Residue swaps at the interface between a helical minibinder and a DUF2147 domain-containing protein

The target is a DUF2147 domain-containing protein from an Alphaproteobacteria bacterium, and the sequence used here may be a single domain of it. DUF marks a domain of unknown function.

Target sequence: MRAFSRLLIALCAVTQSAAAQPGASPEGRWLTERKHGIVEIYRCGADGTLCGRLVWFRIEQGDTNTQGVDLHNPDPARRNRSLCGLVFMTGFKPAAANVWEQGELYDPESGHTYHGTINLQPDGTLRLRGYIGIPLLGESNVWTRHIGPVPPCPNH

The site combines two surfaces. Strand residues H112, Y114, T117, N119, Q121, R127 and R129 supply a polar, partly positive face, with G138 and S140 nearby. Beside it, the loop I132, G133, I134, P135, L136 and L137 is mostly hydrophobic. All structures and outcomes below are computed; nothing has been measured, so whether any of these designs binds is unknown.

The binder is a 92-residue helical protein.

Starting binder sequence: SSSGGGGGNLTTEETDELAAQLKEAFRRRDYPELARLLAKALRVYLPPSTPPEAQRAMANAILIHQTPDVSPEDRERVVDRALRAYEASLRQ

Predicted starting complex, target first:
Amino acid sequence: MRAFSRLLIALCAVTQSAAAQPGASPEGRWLTERKHGIVEIYRCGADGTLCGRLVWFRIEQGDTNTQGVDLHNPDPARRNRSLCGLVFMTGFKPAAANVWEQGELYDPESGHTYHGTINLQPDGTLRLRGYIGIPLLGESNVWTRHIGPVPPCPNH
Amino acid sequence: SSSGGGGGNLTTEETDELAAQLKEAFRRRDYPELARLLAKALRVYLPPSTPPEAQRAMANAILIHQTPDVSPEDRERVVDRALRAYEASLRQ
Repeated sequence: MRAFSRLLIALCAVTQSAAAQPGASPEGRWLTERKHGIVEIYRCGADGTLCGRLVWFRIEQGDTNTQGVDLHNPDPARRNRSLCGLVFMTGFKPAAANVWEQGELYDPESGHTYHGTINLQPDGTLRLRGYIGIPLLGESNVWTRHIGPVPPCPNH
Repeated sequence: SSSGGGGGNLTTEETDELAAQLKEAFRRRDYPELARLLAKALRVYLPPSTPPEAQRAMANAILIHQTPDVSPEDRERVVDRALRAYEASLRQ
């Protein structure tokens, strides 16, 4: 029964595969490119659909939105709702490995809604593209994973 | 039937690369190259039956978005050149 020693060596080699690397999931907390917000991405559908909510944001001196509300929403009835906990990303459907597409991305700063695509990149960052019509009429932003506690929202 | 994406036949990386190429061509004031890239974008995204006024509207929208500092006069010249190249590409 000396063949069992070979299995232990093979187990060590197999268990060090990169197939289970941290950051393979887009779920969790993300710091926005300009560091003005922290977004929690979560699974919101059984088909692997992703959503995102704003869990922290910064108010800086000179900002007109000193109350941290959805001030520029096209619906006047929504303008007093808090940005804290706002679900602004919906419907991001799995399209390929590390790719979610057909999402809806609401930007509370402008009040505009965009089509959205998410790519989880090999370096563990998240690339988000928001666009109107065709993807070339849009912008990409790169988010970094947030580690640690989330600070409380301003005015919450 | 096309895929469910709104992105035509380009991946997100290819879209970012085309956007960067447009910006670089404008930075160098290489308006022939800017027009060539614009015609390429129209070929990727526009159905062949797109009417001329919609072709022009799309070409203007791309330049206004990607290269907003281009003067209106230079934009008109680049768009005219791009639309001629785009129309020629549709004729085999």

In its modelled pose, helix 1 of the binder faces both surfaces. T12 hydrogen-bonds to target N119, D16 forms salt bridges with R127 and R129 and a hydrogen bond to S140, and T15, L18 and L22 lie against L136. Y45 on helix 2 covers I134, P135 and L136. On helix 3, M58, A61 and I62 meet the hydrophobic loop, while H65 and Q66 hydrogen-bond to the backbone of G138 and L136. Each round below swaps residues in the template, the best design so far, and a swap is kept only if the new design is predicted to be better.

The first round pairs T15L with Y45L. T15 touches R129, P135 and L136 of the target, and Y45 rests on I134, P135 and L136. Together the swaps are predicted to be very harmful, and the template stays unchanged. The model no longer settles on a reliable pose, so there are no new contacts to read. One plausible factor is that L45 lacks the aromatic ring Y45 places against the loop, but the pair does not separate the two effects.

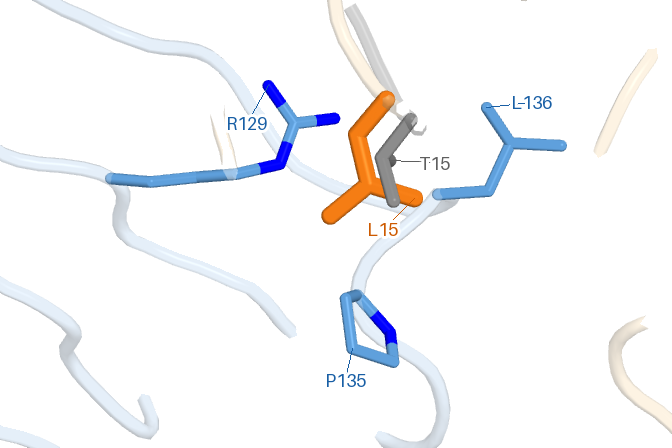
Close-up of T15L, with the old side chain in gray, the new one in orange and target residues R129, P135 and L136 in blue. Throughout, dashed lines are the polar contacts of just the one model drawn; some don't hold up in repeat predictions, and the text doesn't count them.

T15V and H65Y come next. T15 has the contacts just described; H65 lies against L137 and G138 and hydrogen-bonds to the G138 backbone. A predicted gain follows, and both swaps enter the template. V15 keeps all three of T15's neighbors. Y65 still covers L137 and G138 but without the hydrogen bond. The pose also shifts: binder E76 now reaches Y114 and V79 reaches I132, while A61 loses L137 and Q66 loses its bond to the L136 backbone. The larger aromatic ring at 65 may suit this greasy patch, though the shift and the paired swap blur the cause.

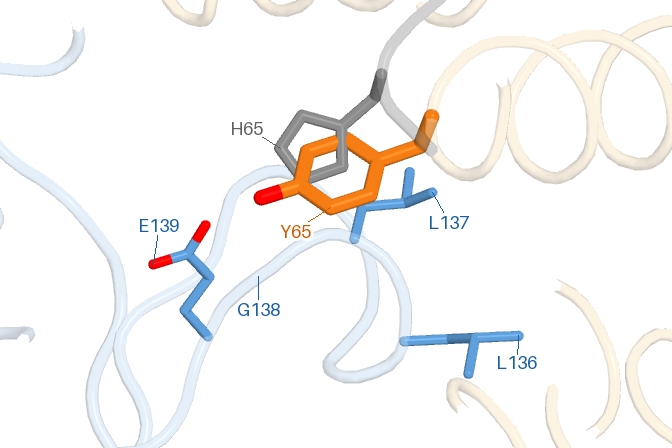
Close-up of H65Y, with target residues L136, L137, G138 and E139.

This round makes three swaps near the start of the binder: T11S, T12N and L22I. T11 has no lasting contact, T12 hydrogen-bonds to N119 and lies against R127 and R129, and L22 touches L136. The trio is predicted to be helpful and is carried forward. The side chain of N12 hydrogen-bonds to the backbone of T117 and R127, its own backbone bonds to N119, and it also lies against T117, N119, R127 and R129. S11 only grazes N119, and I22 has no lasting contact in this pose. Elsewhere Q66 regains its bond to the L136 backbone and Y86 meets I134, while E76 lets go of Y114. The amide of asparagine, which can both donate and accept hydrogen bonds, probably fits this polar edge, although the trio was not split.

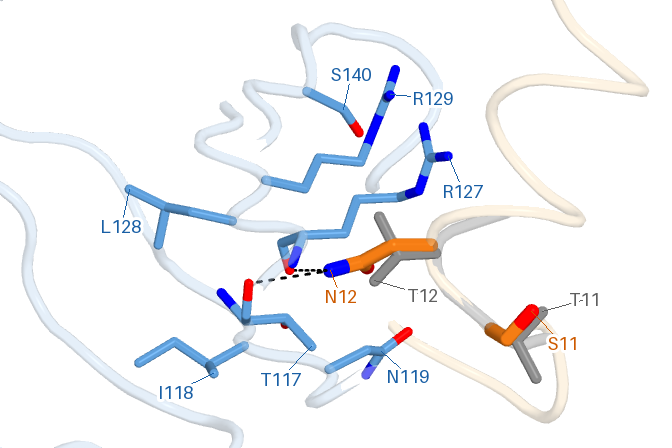
Close-up of T12N and T11S, with target residues T117, I118, N119, R127, L128, R129 and S140.

V15A, A41S and I62V are tried together. V15 contacts R129, P135 and L136, A41 only brushes L136, and I62 sits on I134 and L136. The result is a large predicted loss, and the template stands. The pose is no longer dependable. All three swaps either shrink a hydrophobic side chain or add polarity, which may weaken the hold on the loop; none can be blamed singly.

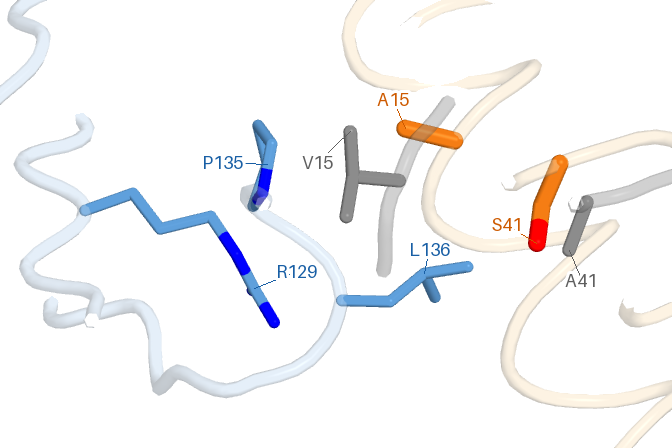
Close-up of V15A and A41S laid onto the earlier design's pose, with target residues R129, P135 and L136.

Another trio is E13Y, Y65V and V79I. E13 lies at the fringe of N119, Q121 and R127, Y65 covers L137 and G138, and V79 skims I132 and L137. These swaps are predicted to be very harmful and are dropped, with no trustworthy pose to inspect. V65 gives up an aromatic ring over L137, and Y13 gives up a negative charge near R127; either could contribute.

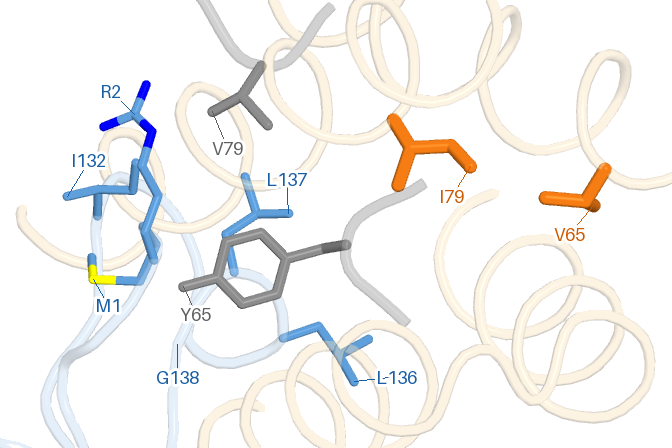
Close-up of Y65V and V79I laid onto the earlier design's pose, with target residues M1, R2, I132, L136, L137 and G138.

D80E is a lone swap on helix 4, where D80 touches nothing on the target. It nevertheless brings a large predicted loss, so D80 remains. E80 makes no target contact either, and the interface offers no explanation.

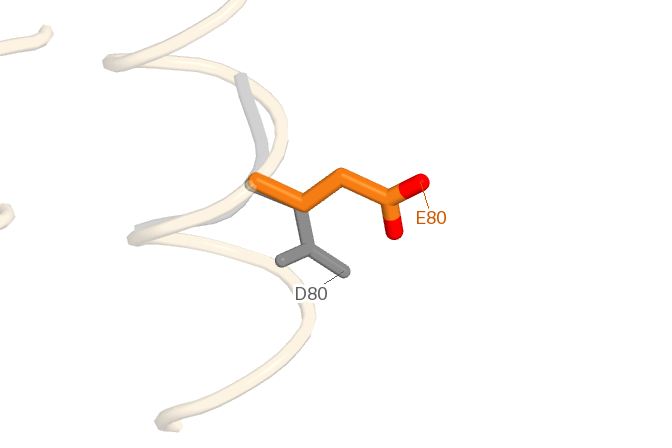
Close-up of D80E, where no target residue is close enough to be drawn.

E13N is joined by M58F. E13 again sits at the edge of N119, Q121 and R127, and M58 rests on I134. The pair is predicted to be very harmful, and neither swap is kept. The predicted pose becomes unreliable. N13 lacks the negative charge that E13 holds near R127, which may matter, but the part played by F58 cannot be separated.

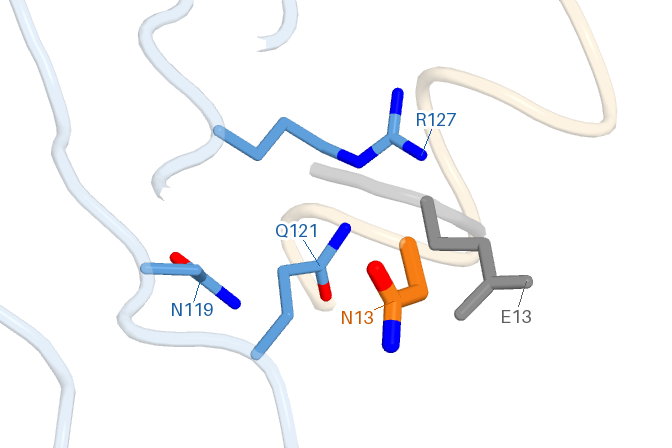
Close-up of E13N, with target residues N119, Q121 and R127.

Here A41P, M58V and Y86L are combined. A41 grazes L136, M58 covers I134, and Y86 lies on G133 and I134. A large predicted loss results, the template is unchanged, and binding is no longer modelled with any certainty. Proline tends to disrupt helices, so P41 within helix 2 is a reasonable suspect, though V58 and L86 also alter the surface facing I134.

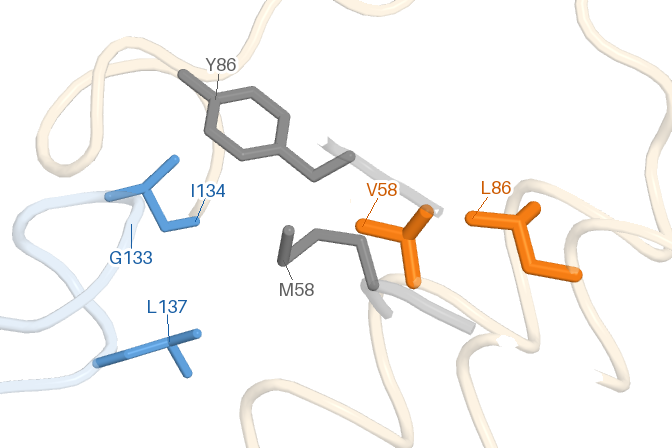
Close-up of Y86L and M58V laid onto the earlier design's pose, with target residues G133, I134 and L137.

N12E and E76W follow. N12 holds the backbone of T117 and R127 as described, whereas E76 has no lasting contact in this template. Predicted to be very harmful, the pair is discarded. E12 does form a salt bridge with R127 and a hydrogen bond to N119, and W76 covers Y114 and I132. But the pose shifts: V15 leaves R129, D16 loses S140 and Y86 leaves I134, while Y65 gains a bond to the G138 backbone. The new salt bridge may not repay the backbone bonds that N12 made.

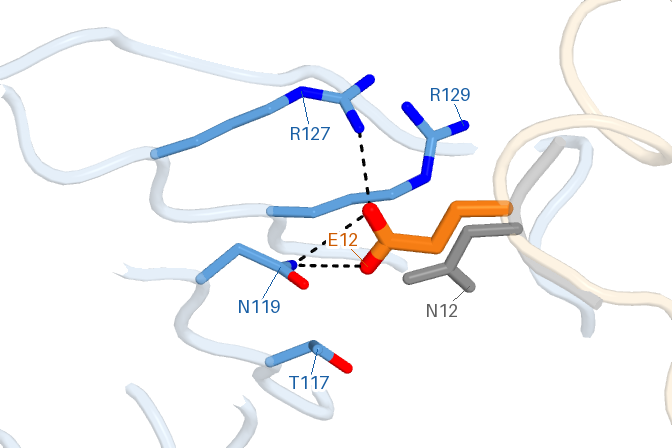
Close-up of N12E, with the old binder laid onto the new pose and target residues T117, N119, R127 and R129.

I62Y is tested alone. I62 sits on I134 and L136. The swap is predicted to be very harmful, and I62 stays. No firm pose emerges. Tyrosine is bulkier and more polar than isoleucine, and probably fits poorly among these hydrophobic neighbors.

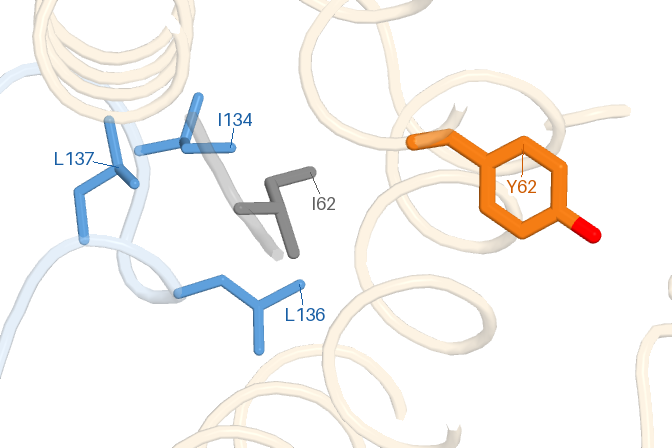
Close-up of I62Y laid onto the earlier design's pose, with target residues I134, L136 and L137.

Y31F, also alone, removes a hydroxyl on helix 2 at a position with no lasting target contact. It is a predicted gain, and F31 joins the template. F31 does not touch the target either, so the contacts do not account for the benefit.

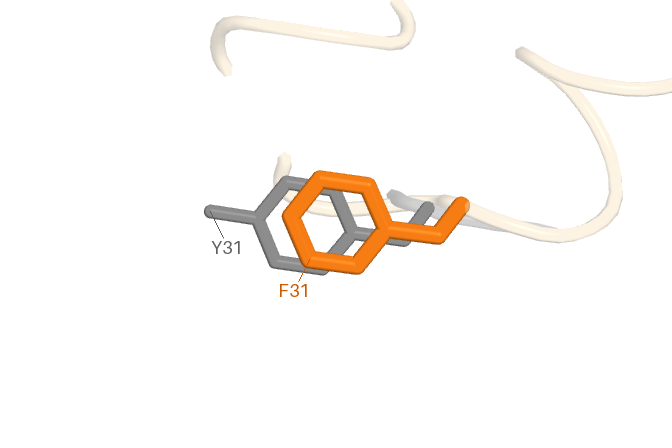
Close-up of Y31F, where no target residue is close enough to be drawn.

Q66R replaces a side chain that hydrogen-bonds to the L136 backbone. The swap is predicted to be harmless, neither gain nor loss, and Q66 is retained. R66 keeps that bond, adds one to the G138 backbone and forms a salt bridge with E139, but it also brings its positive charge close to R129. Attraction and repulsion may roughly cancel.

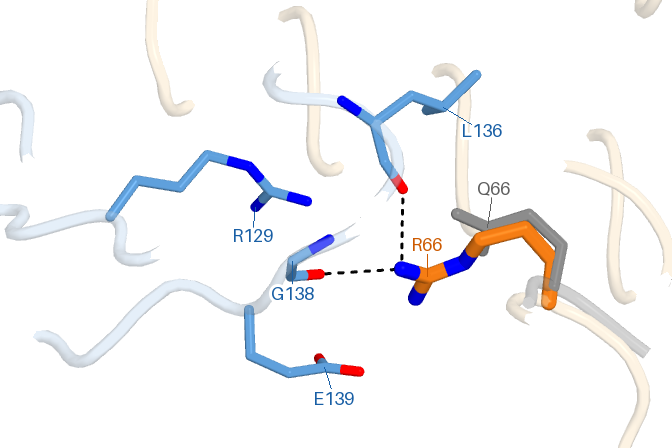
Close-up of Q66R, with target residues R129, L136, G138 and E139.

N12D and D16Q alter two neighbors on helix 1. N12 bonds to the backbone of T117 and R127; D16 forms salt bridges with R127 and R129 and a hydrogen bond to S140. The outcome is a large predicted loss, so both originals remain. The pose cannot be relied on. Q16 is neutral and cannot form those salt bridges, a likely cost, although D12 changes at the same time.

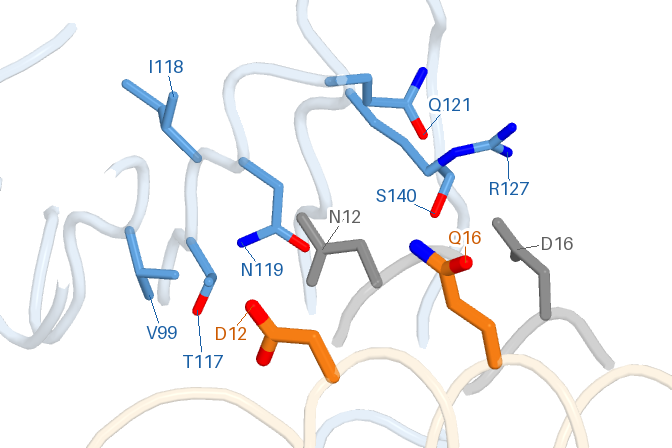
Close-up of N12D and D16Q laid onto the earlier design's pose, with target residues V99, T117, I118, N119, Q121, R127 and S140.

G6S, P51S and N60E all fall at positions without lasting target contact. Even so, the trio is predicted to be very harmful and is not adopted. The new residues touch nothing; N12 gains a hydrogen bond to N119 and moves off R129. These small changes do not explain so large a drop.

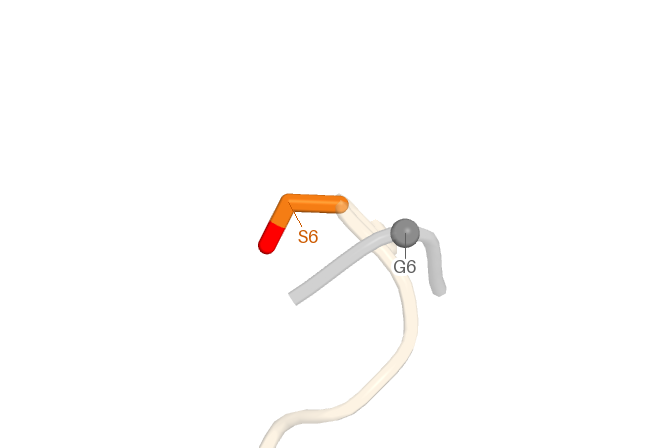
Close-up of G6S, with the old binder laid onto the new pose and no target residue close enough to be drawn.

N12I, A61V and Y65K are swapped together. N12 has its network of hydrogen bonds, A61 skims L137, and Y65 covers L137 and G138. Again the prediction is a large loss, and the template holds. I12 touches T117, I118, R127 and R129 but makes no hydrogen bonds. V61 meets L137, and K65 gains a salt bridge with E139. The pose shifts, and E13 leaves R127 while V79 and L83 leave I132. An isoleucine side chain cannot hydrogen-bond, which may be costly at this polar edge.

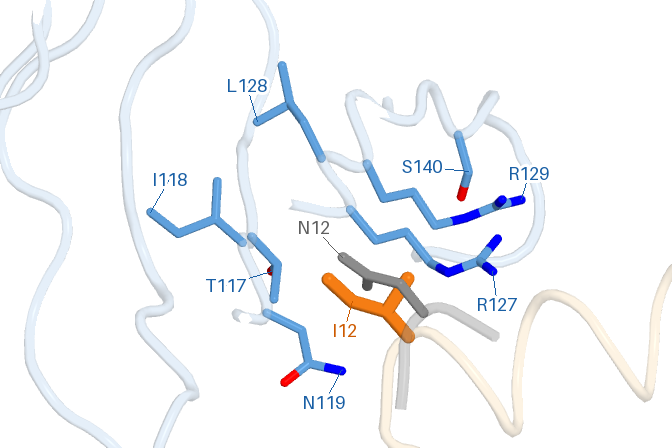
Close-up of N12I, with target residues T117, I118, N119, R127, L128, R129 and S140.

This round joins I62V, Y65W and E76K. I62 sits on I134 and L136, Y65 covers L137 and G138, and E76, in the current template, hydrogen-bonds to H112 and Y114. The trio is predicted to be helpful, and all three swaps are carried forward. W65 spans I132, L137 and G138 and hydrogen-bonds to the G138 backbone. V62 now rests on L136 and L137, and K76 lies along H112, Y114 and I132. Nearby, E73 gains a hydrogen bond to H112 and L83 reaches G133. Tryptophan's large aromatic surface is a plausible contributor, but the three were not separated.

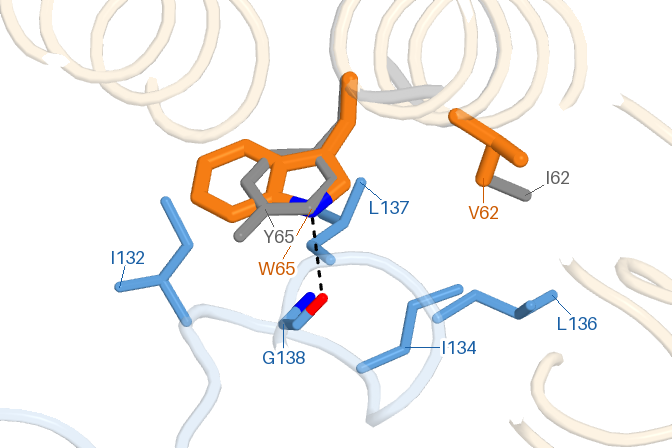
Close-up of Y65W and I62V, with the old binder laid onto the new pose and target residues I132, I134, L136, L137 and G138.

E13Y returns, now with Q66K and P72V. E13 lies against R127, Q66 bonds to the L136 backbone, and P72 has no lasting contact. The set is predicted to be very harmful and is rejected, leaving no credible pose. Losing the negative charge beside R127 may again play a part, but the other two swaps confound it.

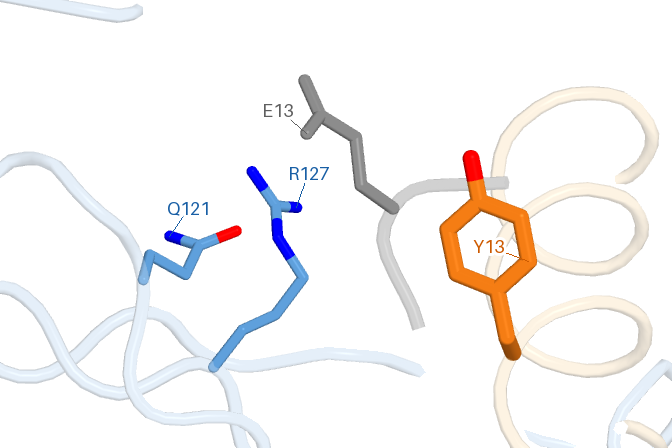
Close-up of E13Y laid onto the earlier design's pose, with target residues Q121 and R127.

The best design overall is therefore the template that gained I62V, Y65W and E76K. It is predicted to be far better than the starting binder, and its modelled interface is confident.

Final binder sequence: SSSGGGGGNLSNEEVDELAAQIKEAFRRRDFPELARLLAKALRVYLPPSTPPEAQRAMANAVLIWQTPDVSPEDRKRVVDRALRAYEASLRQ

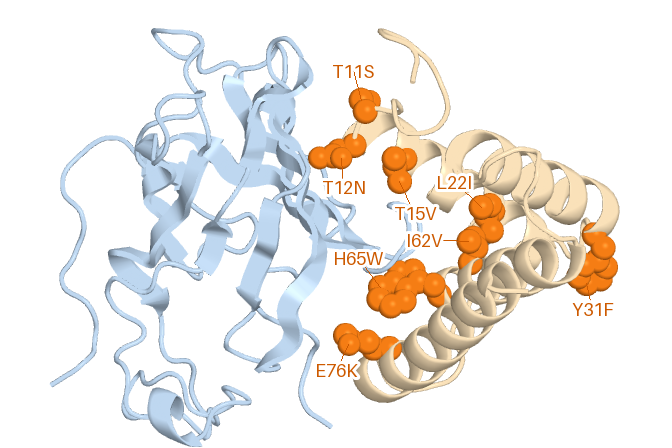
The whole final complex, with the target in pale blue, the binder in pale orange and the side chains that differ from the start as orange spheres.

Taken together, the predictions favor a binder that treats the two surfaces differently. Against the polar strands, they favor D16, whose negative charge pairs with R127 and R129, and a hydrogen-bonding N12; glutamate, aspartate and isoleucine at 12 all appeared in losing sets, though never alone. E13 is best left in place, since every set that replaced it lost.

Against the hydrophobic loop, the predictions favor V15, L18, Y45 and M58, with a compact aliphatic residue at 62. Tyrosine at 62 is the clearest thing to avoid, because it was tested alone. Valine there fell in one losing set and one winning set, so its effect depends on company. Position 65 seems to want a broad aromatic residue, with tryptophan in the best design; valine and lysine appeared only in losing sets. Position 66 should keep a hydrogen bond to the L136 backbone, which glutamine and arginine both manage. At 76, the long side chain of lysine suits H112, Y114 and I132 in the best design, while tryptophan came in a losing pair.

Finally, residues away from the interface still deserve caution: D80E alone was predicted to be very harmful and Y31F alone helpful, and neither touches the target.